Varying a minibinder against AlkB

The surface covered by our binder was a stretch of strands and loops on the DNA repair dioxygenase AlkB, with a mixture of nonpolar, polar and charged side chains. The binder was a small protein of 71 residues and four helices. All structures and effects on binding described here came from computational prediction, and none was measured in a laboratory.

The target sequence: MMSLFEEISDYPLNILPHDGTVHYYGKVFSKEQSDFYYDYLFNRIPWENDEAVIFGKLILTKRKVAWFGEEKFEYTYSNRTKHAKPWTPELLELKQRCEEISGETYNSCLLNLYHDGSEGMAYHSDGEKDLKKNGAIASLTFGAERKFLFKHKQTKEKVEIFLENGSLLVMKGTTQDHWLHRLPPTTKVKTPRVNLTFRTIEEEHQ

The starting binder: MTKEEKVAFMEDLLEEIKDYFSKEMAQEIYNAFLRILYSGDQKEAFEEFLEKQKNPAIINAIIELLEEAFE

Here is the predicted structure of the unmutated complex.
């Protein structure tokens, strides 16, 4: 009987009103675990500045990134190709926790380090061609808590959520087809946020 | 997107963040984006902006706006 209570409580409500599914699980680590993983990620990940090409000019942003998964995975943006780094034990622990909670599997993780609230992410969808179609995308965050926005591509409806330290958000279904998401900049946050985005790359689908 | 659609996109985003940034910073972002968008040489205008602007928050905002608007 006790196990039934635990099974019944596993799914949060969909925070989107329609045209997709986003589950926010809240904190999925204790404070001690969150402090440990934040410290590990901030200090041990081989961070590099992200790159953008704007009007043909290569720009290094202050936001830092790292990409993990199978080493054969490549990411190309504006004729720049990067290769995934092999998993570390700590990243495998985080991946497994996200898989356990979401019931999904992932084989890639893009990490972002935002040094303070001046760094954010413009509205976008995760629509890379090599991603599993309608595959689940897990967003696990540590450090500074930040507002996160969804905006419907057609109706312009907006959904806000506050992403807590050690929390898990999962986007699934047709969400990337119909919604944009954004981490808006703010002058009110002065400390770093680390985010892990777990995704599924399909290699043989071409 | 047309130039008019890019301006509307930028205005919508700035409205979302005006409570988090100073009115002066939001105006600087707005003016910089318009100067680049309507320049006869957008690359040159962007390069001038990067040379002159010293506020990292304004620089990051412009880079992200341009990345999305000119995808």
């Amino acid at each position: 009987m006790m196990s039934l209570f635990e099974e019944i409580s596993d799914y949060p409500l969909n925070i989107l009103p329609h045209d997709g599914t986003v589950h926010y699980y809240g904190k999925v680590f204790s404070k001690e675990q969150s402090d440990f993983y934040y410290d590990y990620l901030f200090n041990r990940i081989p961070w590099e500045n992200d790159e953008a090409v704007i009007f043909g000019k290569l720009i290094l942003t202050k936001r830092k990134v790292a990409w993990f998964g199978e080493e054969k995975f490549e990411y190309t943006y504006s004729n720049r190709t990067k290769h995934a780094k092999p998993w570390t034990p700590e990243l495998l622990e985080l991946k497994q926790r996200c898989e356990e909670i979401s019931g999904e599997t992932y084989n890639s993780c893009l990490l972002n380090l935002y040094h303070d609230g001046s760094e954010g992410m413009a509205y976008h969808s995760d629509g890379e061609k090599d991603l599993k179609k309608n595959g689940a995308i897990a967003s696990l965050t540590f450090g500074a808590e930040r507002k996160f926005l969804f905006k419907h591509k057609q109706t312009k409806e907006k959904v806000e959520i506050f992403l807590e330290n050690g929390s898990l958000l999962v986007m699934k279904g047709t969400t990337q087809d119909h919604w944009l998401h954004r981490l808006p900049p703010t002058t009110k946050v002065k400390t770093p946020r680390v985010n892990l985005t777990f995704r599924t790359i399909e290699e043989e689908h071409q | 997107m047309t130039k008019e659609e890019k301006v509307a996109f930028m205005e919508d985003l700035l409205e979302e963040i005006k409570d988090y940034f100073s009115k002066e910073m939001a105006q600087e972002i707005y003016n910089a984006f318009l100067r680049i968008l309507y320049s006869g040489d957008q690359k040159e205008a962007f390069e001038e902006f990067l040379e002159k602007q010293k506020n990292p928050a304004i620089i990051n905002a412009i880079i992200e706006l341009l990345e999305e608007a000119f995808e």

Each round made one or two substitutions in the template, meaning the best binder so far, and the variant was compared with that template.

Round 1. We began with Q42R in helix 3 and N60E in helix 4, which brought a large predicted loss. The binder's Gln42 had rested on target Phe55, while its Asn60 had only grazed target Lys62 and Ser118. The variant could not be placed reliably, so contacts could not tell us which substitution was responsible. Neither was kept.

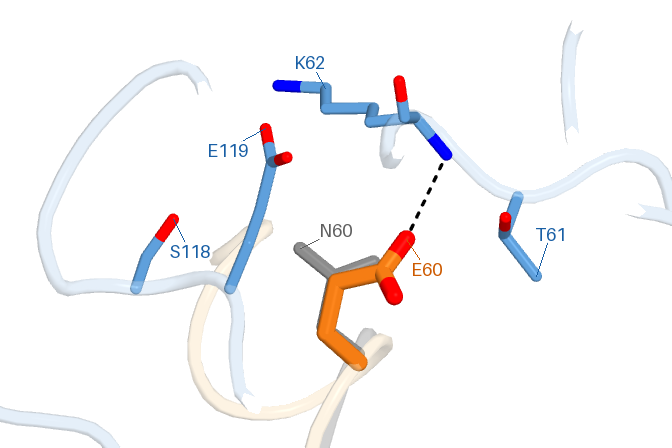
N60E is shown near target Lys62 and Ser118, with the old side chain in gray, the new one in orange and target residues in blue. Each close-up shows one of several predicted models, with close polar atoms joined by dashes; the text follows the consensus of the predictions, so the two can differ.

Round 2. Y20S and F21Y, at the end of helix 1 and in the following loop, ranked worse. Binder Tyr20 had leaned on target Thr186, whereas binder Phe21 had no consistent partner. With no trustworthy model of the new complex, the cause stayed open, and the template stood.

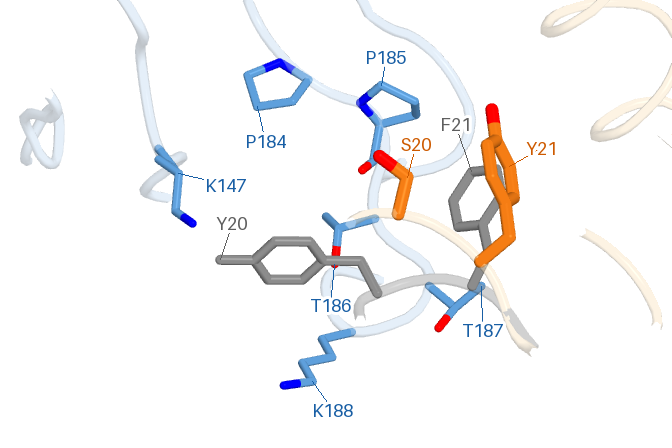
Y20S and F21Y are shown by target Pro185, Thr186 and Thr187, with the variant laid onto the earlier pose.

Round 3. E16K, in helix 1, was predicted to destabilize the complex severely and was discarded. The binder's Glu16 had lain against target Tyr123, hydrogen bonded to it and formed a salt bridge with target Lys158. No dependable pose emerged for the variant, but reversing the charge presumably turned attraction into repulsion.

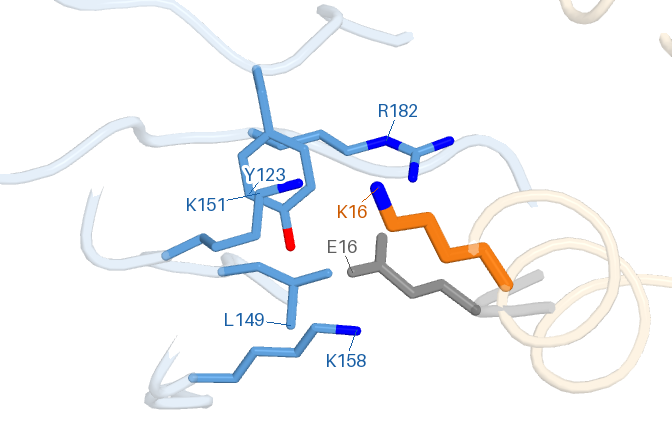
E16K is shown with target Tyr123, Lys158 and Arg182.

Round 4. F9E and L13Q, both in helix 1, gave a predicted gain and entered the template. Binder Phe9 had lacked a regular partner, but Glu9 formed a salt bridge with target Lys151. Binder Gln13 kept the leucine's contacts with target Tyr123 and Arg182 and added a backbone hydrogen bond with that arginine. Acidic and polar groups plausibly suited this basic patch, although neither substitution could be credited alone.

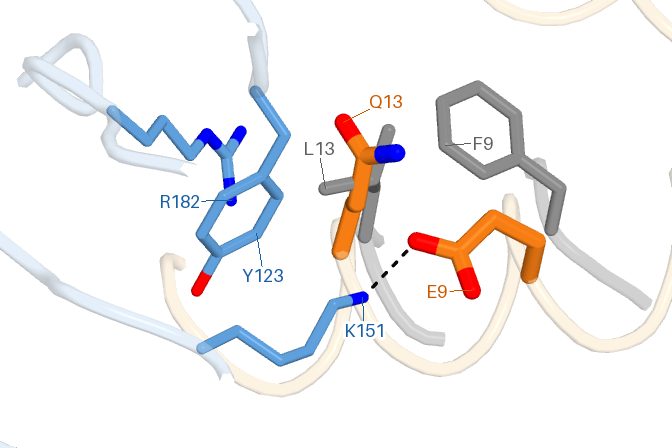
F9E and L13Q are shown with target Tyr123, Lys151 and Arg182.

Round 5. With E16Y, the design was expected to be a weaker binder, so glutamate stayed. The tyrosine still touched target Leu149 and Lys158, but lost the hydrogen bond to Tyr123 and the salt bridges to Lys158 and Arg182. Together with round 3, this suggested that the site called for a negative charge, which an aromatic ring could not replace.

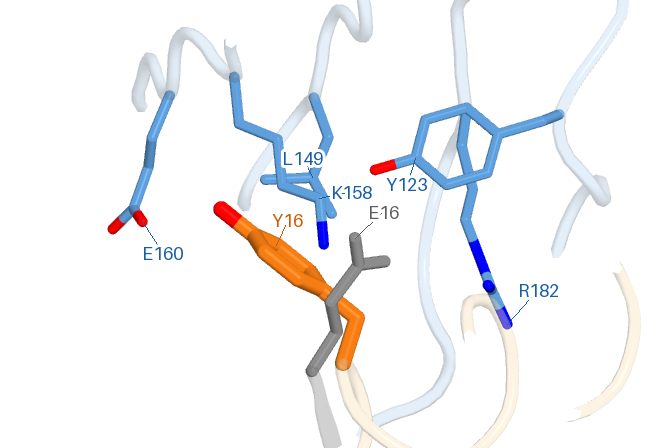
E16Y is shown among target Tyr123, Leu149, Lys158 and Arg182.

Round 6. Y20G ranked far better and was carried forward. The binder's tyrosine had touched target Lys147, Thr186 and Lys188, with a backbone hydrogen bond to Thr187. Glycine gave up that packing, kept the bond and added another directly between its backbone and that of Thr187. Having no side chain, glycine can adopt unusual backbone angles, which may have let the helix end fit more closely against this target loop.

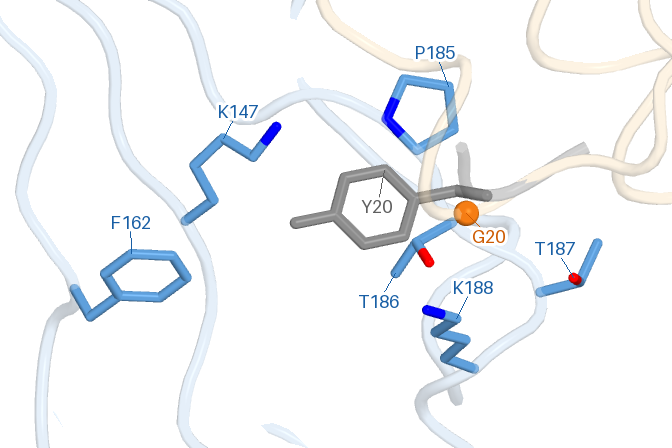
Y20G is shown beside target Lys147, Thr186, Thr187 and Lys188.

Round 7. E64T and L66V, in helix 4, left the ranking about level. Binder Glu64 had hydrogen bonded to the backbone of target Gly120 and Met121, whereas threonine retained only a contact with Ala122. Binder Val66 still reached target Phe55 but no longer Ile54. A new hydrogen bond from binder Asn60 to target Ser118 may have offset these losses. The template was unchanged.

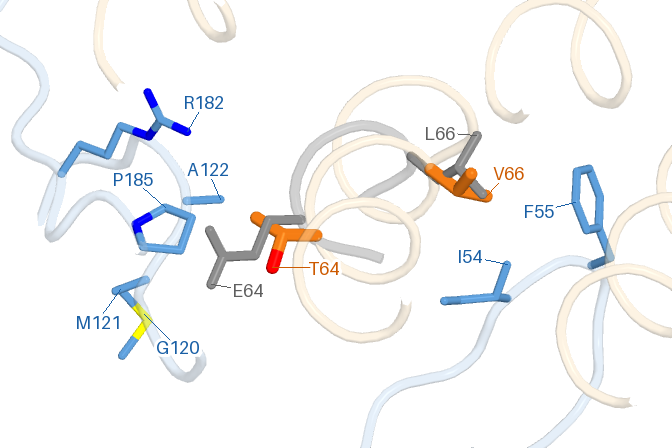
E64T and L66V are shown with target Ile54, Phe55, Gly120, Met121 and Ala122.

Round 8. A predicted loss followed A57R and E64Q, also in helix 4, and both were dropped. Binder Arg57 kept the alanine's contact with target Ser118 and reached Thr187 too. Binder Gln64 traded the bonds to the target backbone for one to Arg182. Both substitutions made the binder more positive, perhaps unhelpfully near a basic surface, but the contacts offered no clear explanation.

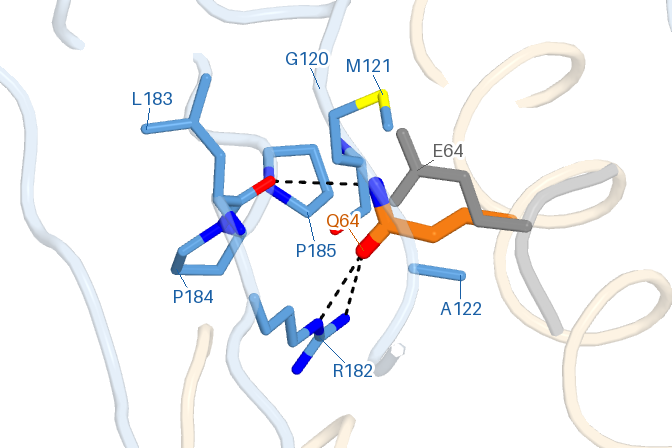
E64Q is shown with target Gly120, Met121, Ala122 and Arg182.

Round 9. E64L and E71N were predicted to stabilize the complex, and this variant became the template. Binder Leu64 gave up the glutamate's hydrogen bonds, yet still lay against target Gly120, Met121 and Ala122 and now met Pro185 as well. The binder's terminal residue 71 had no lasting contact before or after. Nonpolar packing by leucine was therefore the likelier cause, though it was not tested alone.

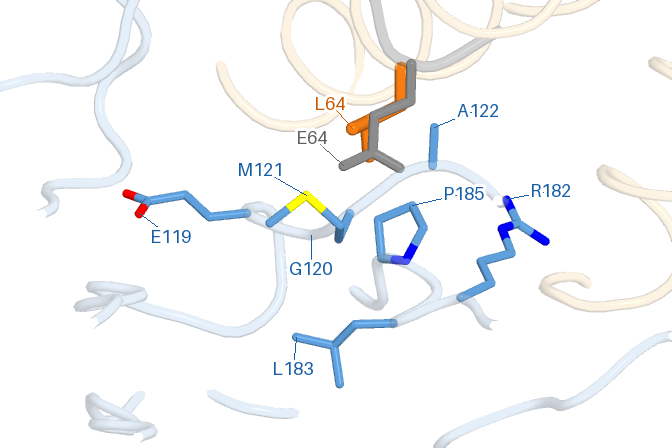
E64L is shown with target Gly120, Met121, Ala122 and Pro185.

Round 10. F21S, in the loop after helix 1, ranked far worse and was set aside. By now the binder's Phe21 lay across target Pro185, Thr186 and Thr187, and serine merely brushed the last of these. A small polar side chain apparently could not replace the ring's broad nonpolar face.

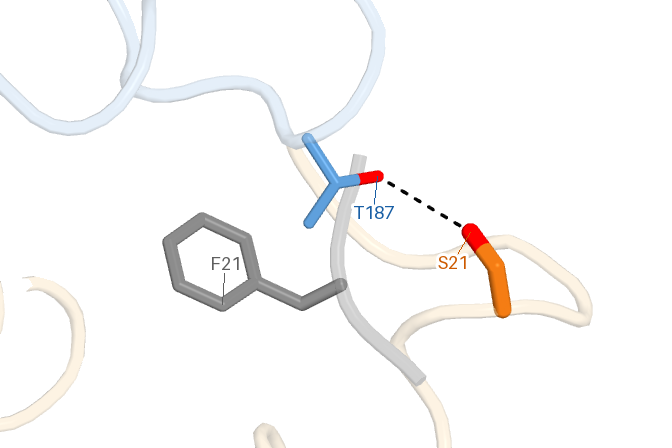
F21S is shown near target Thr187, with the old binder laid onto the new pose.

Round 11. D12V with F21D produced a large predicted loss, leaving the template as it was. In helix 1, valine abolished the salt bridge from binder Asp12 to target Lys158. The binder also took a different pose, in which its Asp21 touched target Met121 and paired with target Arg63, but sat near the like charge of target Asp50. Losing the ring could have sufficed, so the cost of D12V remained unknown.

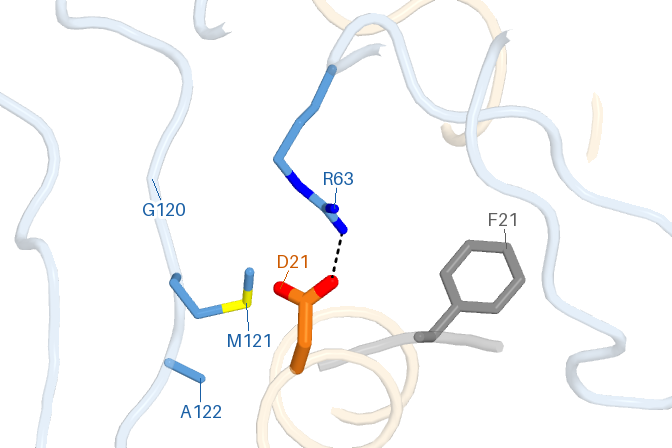
F21D is shown near target Arg63 and Met121, with the old binder laid onto the new pose.

Round 12. The variant carrying Q13Y and F21S was expected to be a much weaker binder and was not kept. Binder Tyr13 touched target Arg182 and Pro185, but lost the glutamine's contact with Tyr123 and hydrogen bond to Arg182. Binder Ser21 again scarcely reached target Thr187. The tyrosine evidently failed to rescue F21S, and its own effect was unresolved.

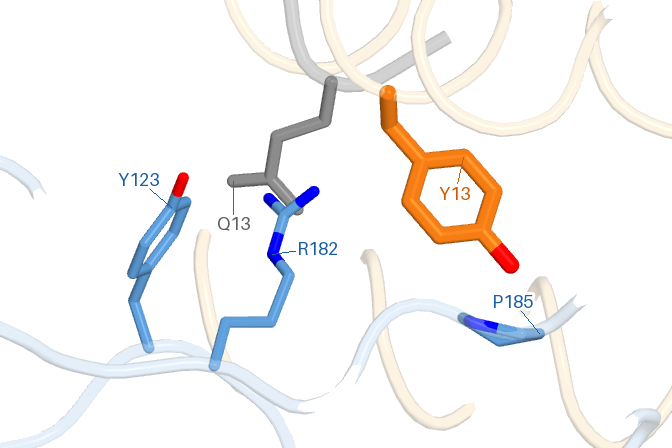
Q13Y is shown with target Tyr123, Arg182 and Pro185.

Round 13. I17K in helix 1 and L66S in helix 4 were predicted to destabilize the complex greatly, and both were rejected. Like the isoleucine, binder Lys17 touched target Pro185, but it brought a positive charge close to Arg182. Binder Ser66 still met target Ile54 and Phe55, offering them a small polar group in place of leucine. Repulsion, poorer hydrophobic packing or both could have been responsible.

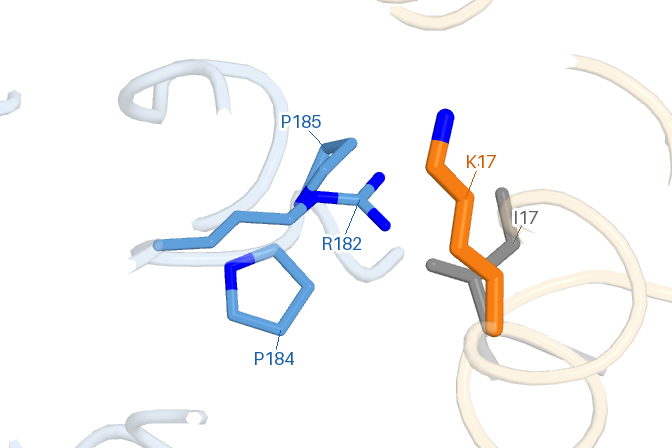
I17K is shown with target Arg182 and Pro185.

Round 14. E68F, in helix 4, ranked better and joined the template. The glutamate had touched target Tyr123, and phenylalanine kept that contact while extending to Leu180. An aromatic ring probably covered this nonpolar pair better than a charged group could. Elsewhere, binder Asn60 regained a hydrogen bond to the backbone of target Ser118.

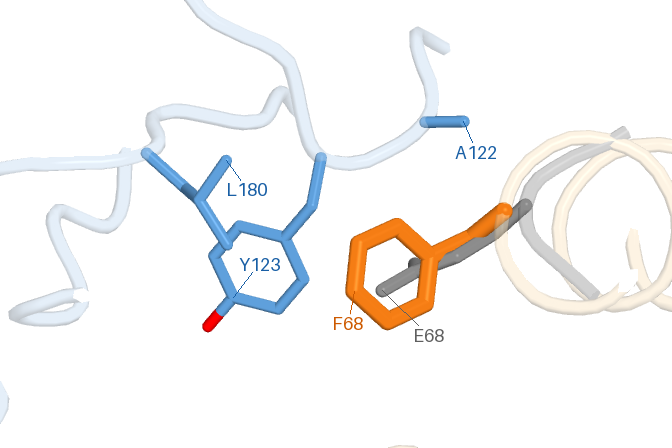
E68F is shown with target Tyr123 and Leu180.

Round 15. M25E in helix 2 and Q42R in helix 3 made no appreciable predicted difference and were not adopted. Binder Met25 had rested on target Thr187, which glutamate only skimmed, while binder Arg42 preserved the contact with target Phe55. This tolerance hinted that N60E had been the trouble in round 1, although the template had since changed.

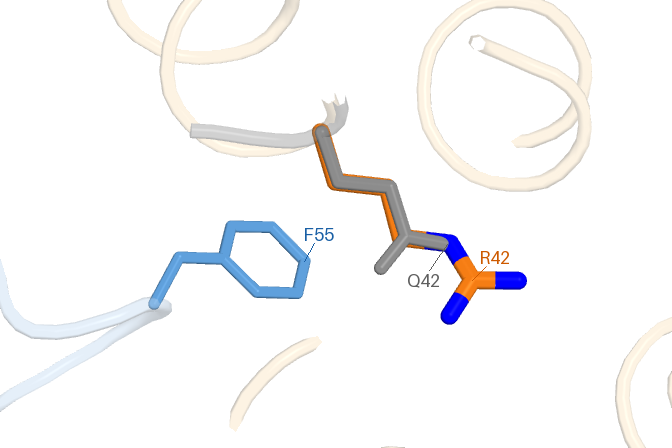
Q42R is shown beside target Phe55.

Round 16. I63V, in helix 4, ranked about even with the template, which kept its isoleucine. Both side chains touched target Ile54, so the extra methyl group seemed to contribute little.

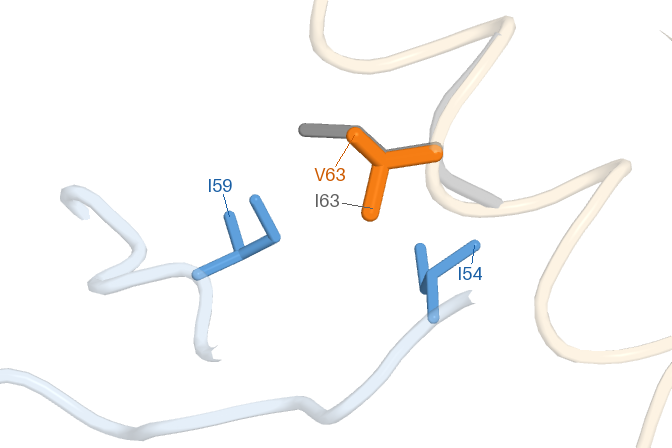
I63V is shown with target Ile54 and Ile59.

Round 17. F70L, at the end of helix 4, brought neither a predicted gain nor a loss and was not retained. Leucine took over the ring's contact with target Phe55, suggesting that either hydrophobic side chain would serve. Binder Glu67 lost touch with target Ile54, and binder Asn71 lost a hydrogen bond to the backbone of target Val53, at no evident cost.

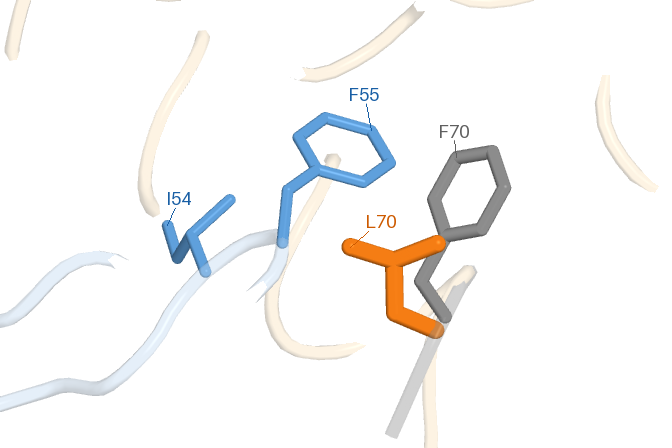
F70L is shown with target Ile54 and Phe55.

The best design overall was thus the template from round 14, carrying F9E, L13Q, Y20G, E64L, E68F and E71N. It ranked far better than the start, and its interface was modelled with confidence.

Its sequence: MTKEEKVAEMEDQLEEIKDGFSKEMAQEIYNAFLRILYSGDQKEAFEEFLEKQKNPAIINAIILLLEFAFN

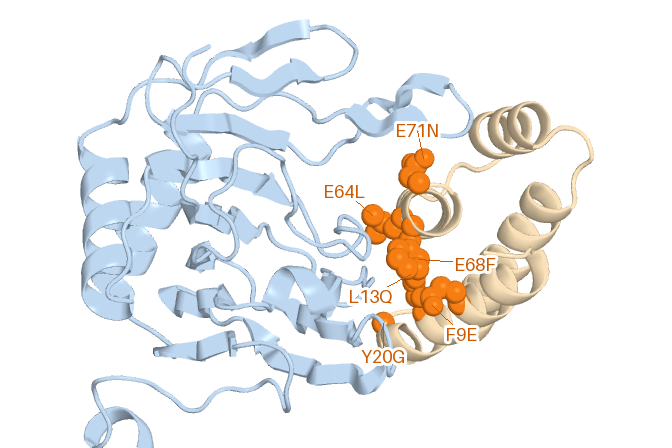
The final complex is shown with the target in pale blue, the binder in pale orange and the side chains that differ from the start as orange spheres.

So what did this target want? Opposite its Lys151, Lys158 and Arg182, the predictions favored an acidic, polar helix 1, most clearly Glu16, accompanied by Glu9, Asp12 and Gln13. Against the target loop from Pro185 to Thr187, they favored glycine at binder position 20 for backbone hydrogen bonding and phenylalanine at 21 for packing. In helix 4 they favored nonpolar side chains: Phe68 against target Tyr123 and Leu180, and probably Leu64 against target Met121 and Pro185.

Around target Ile54 and Phe55, binder Phe46, Ile63, Leu66 and Phe70 formed a hydrophobic cradle, and the last three tolerated smaller nonpolar replacements. The predictions argued against removing the charge at binder position 16 or the ring at 21 and, less certainly because the substitutions came in pairs, against a positive charge at 17, an acid at 60 or a small polar residue at 66.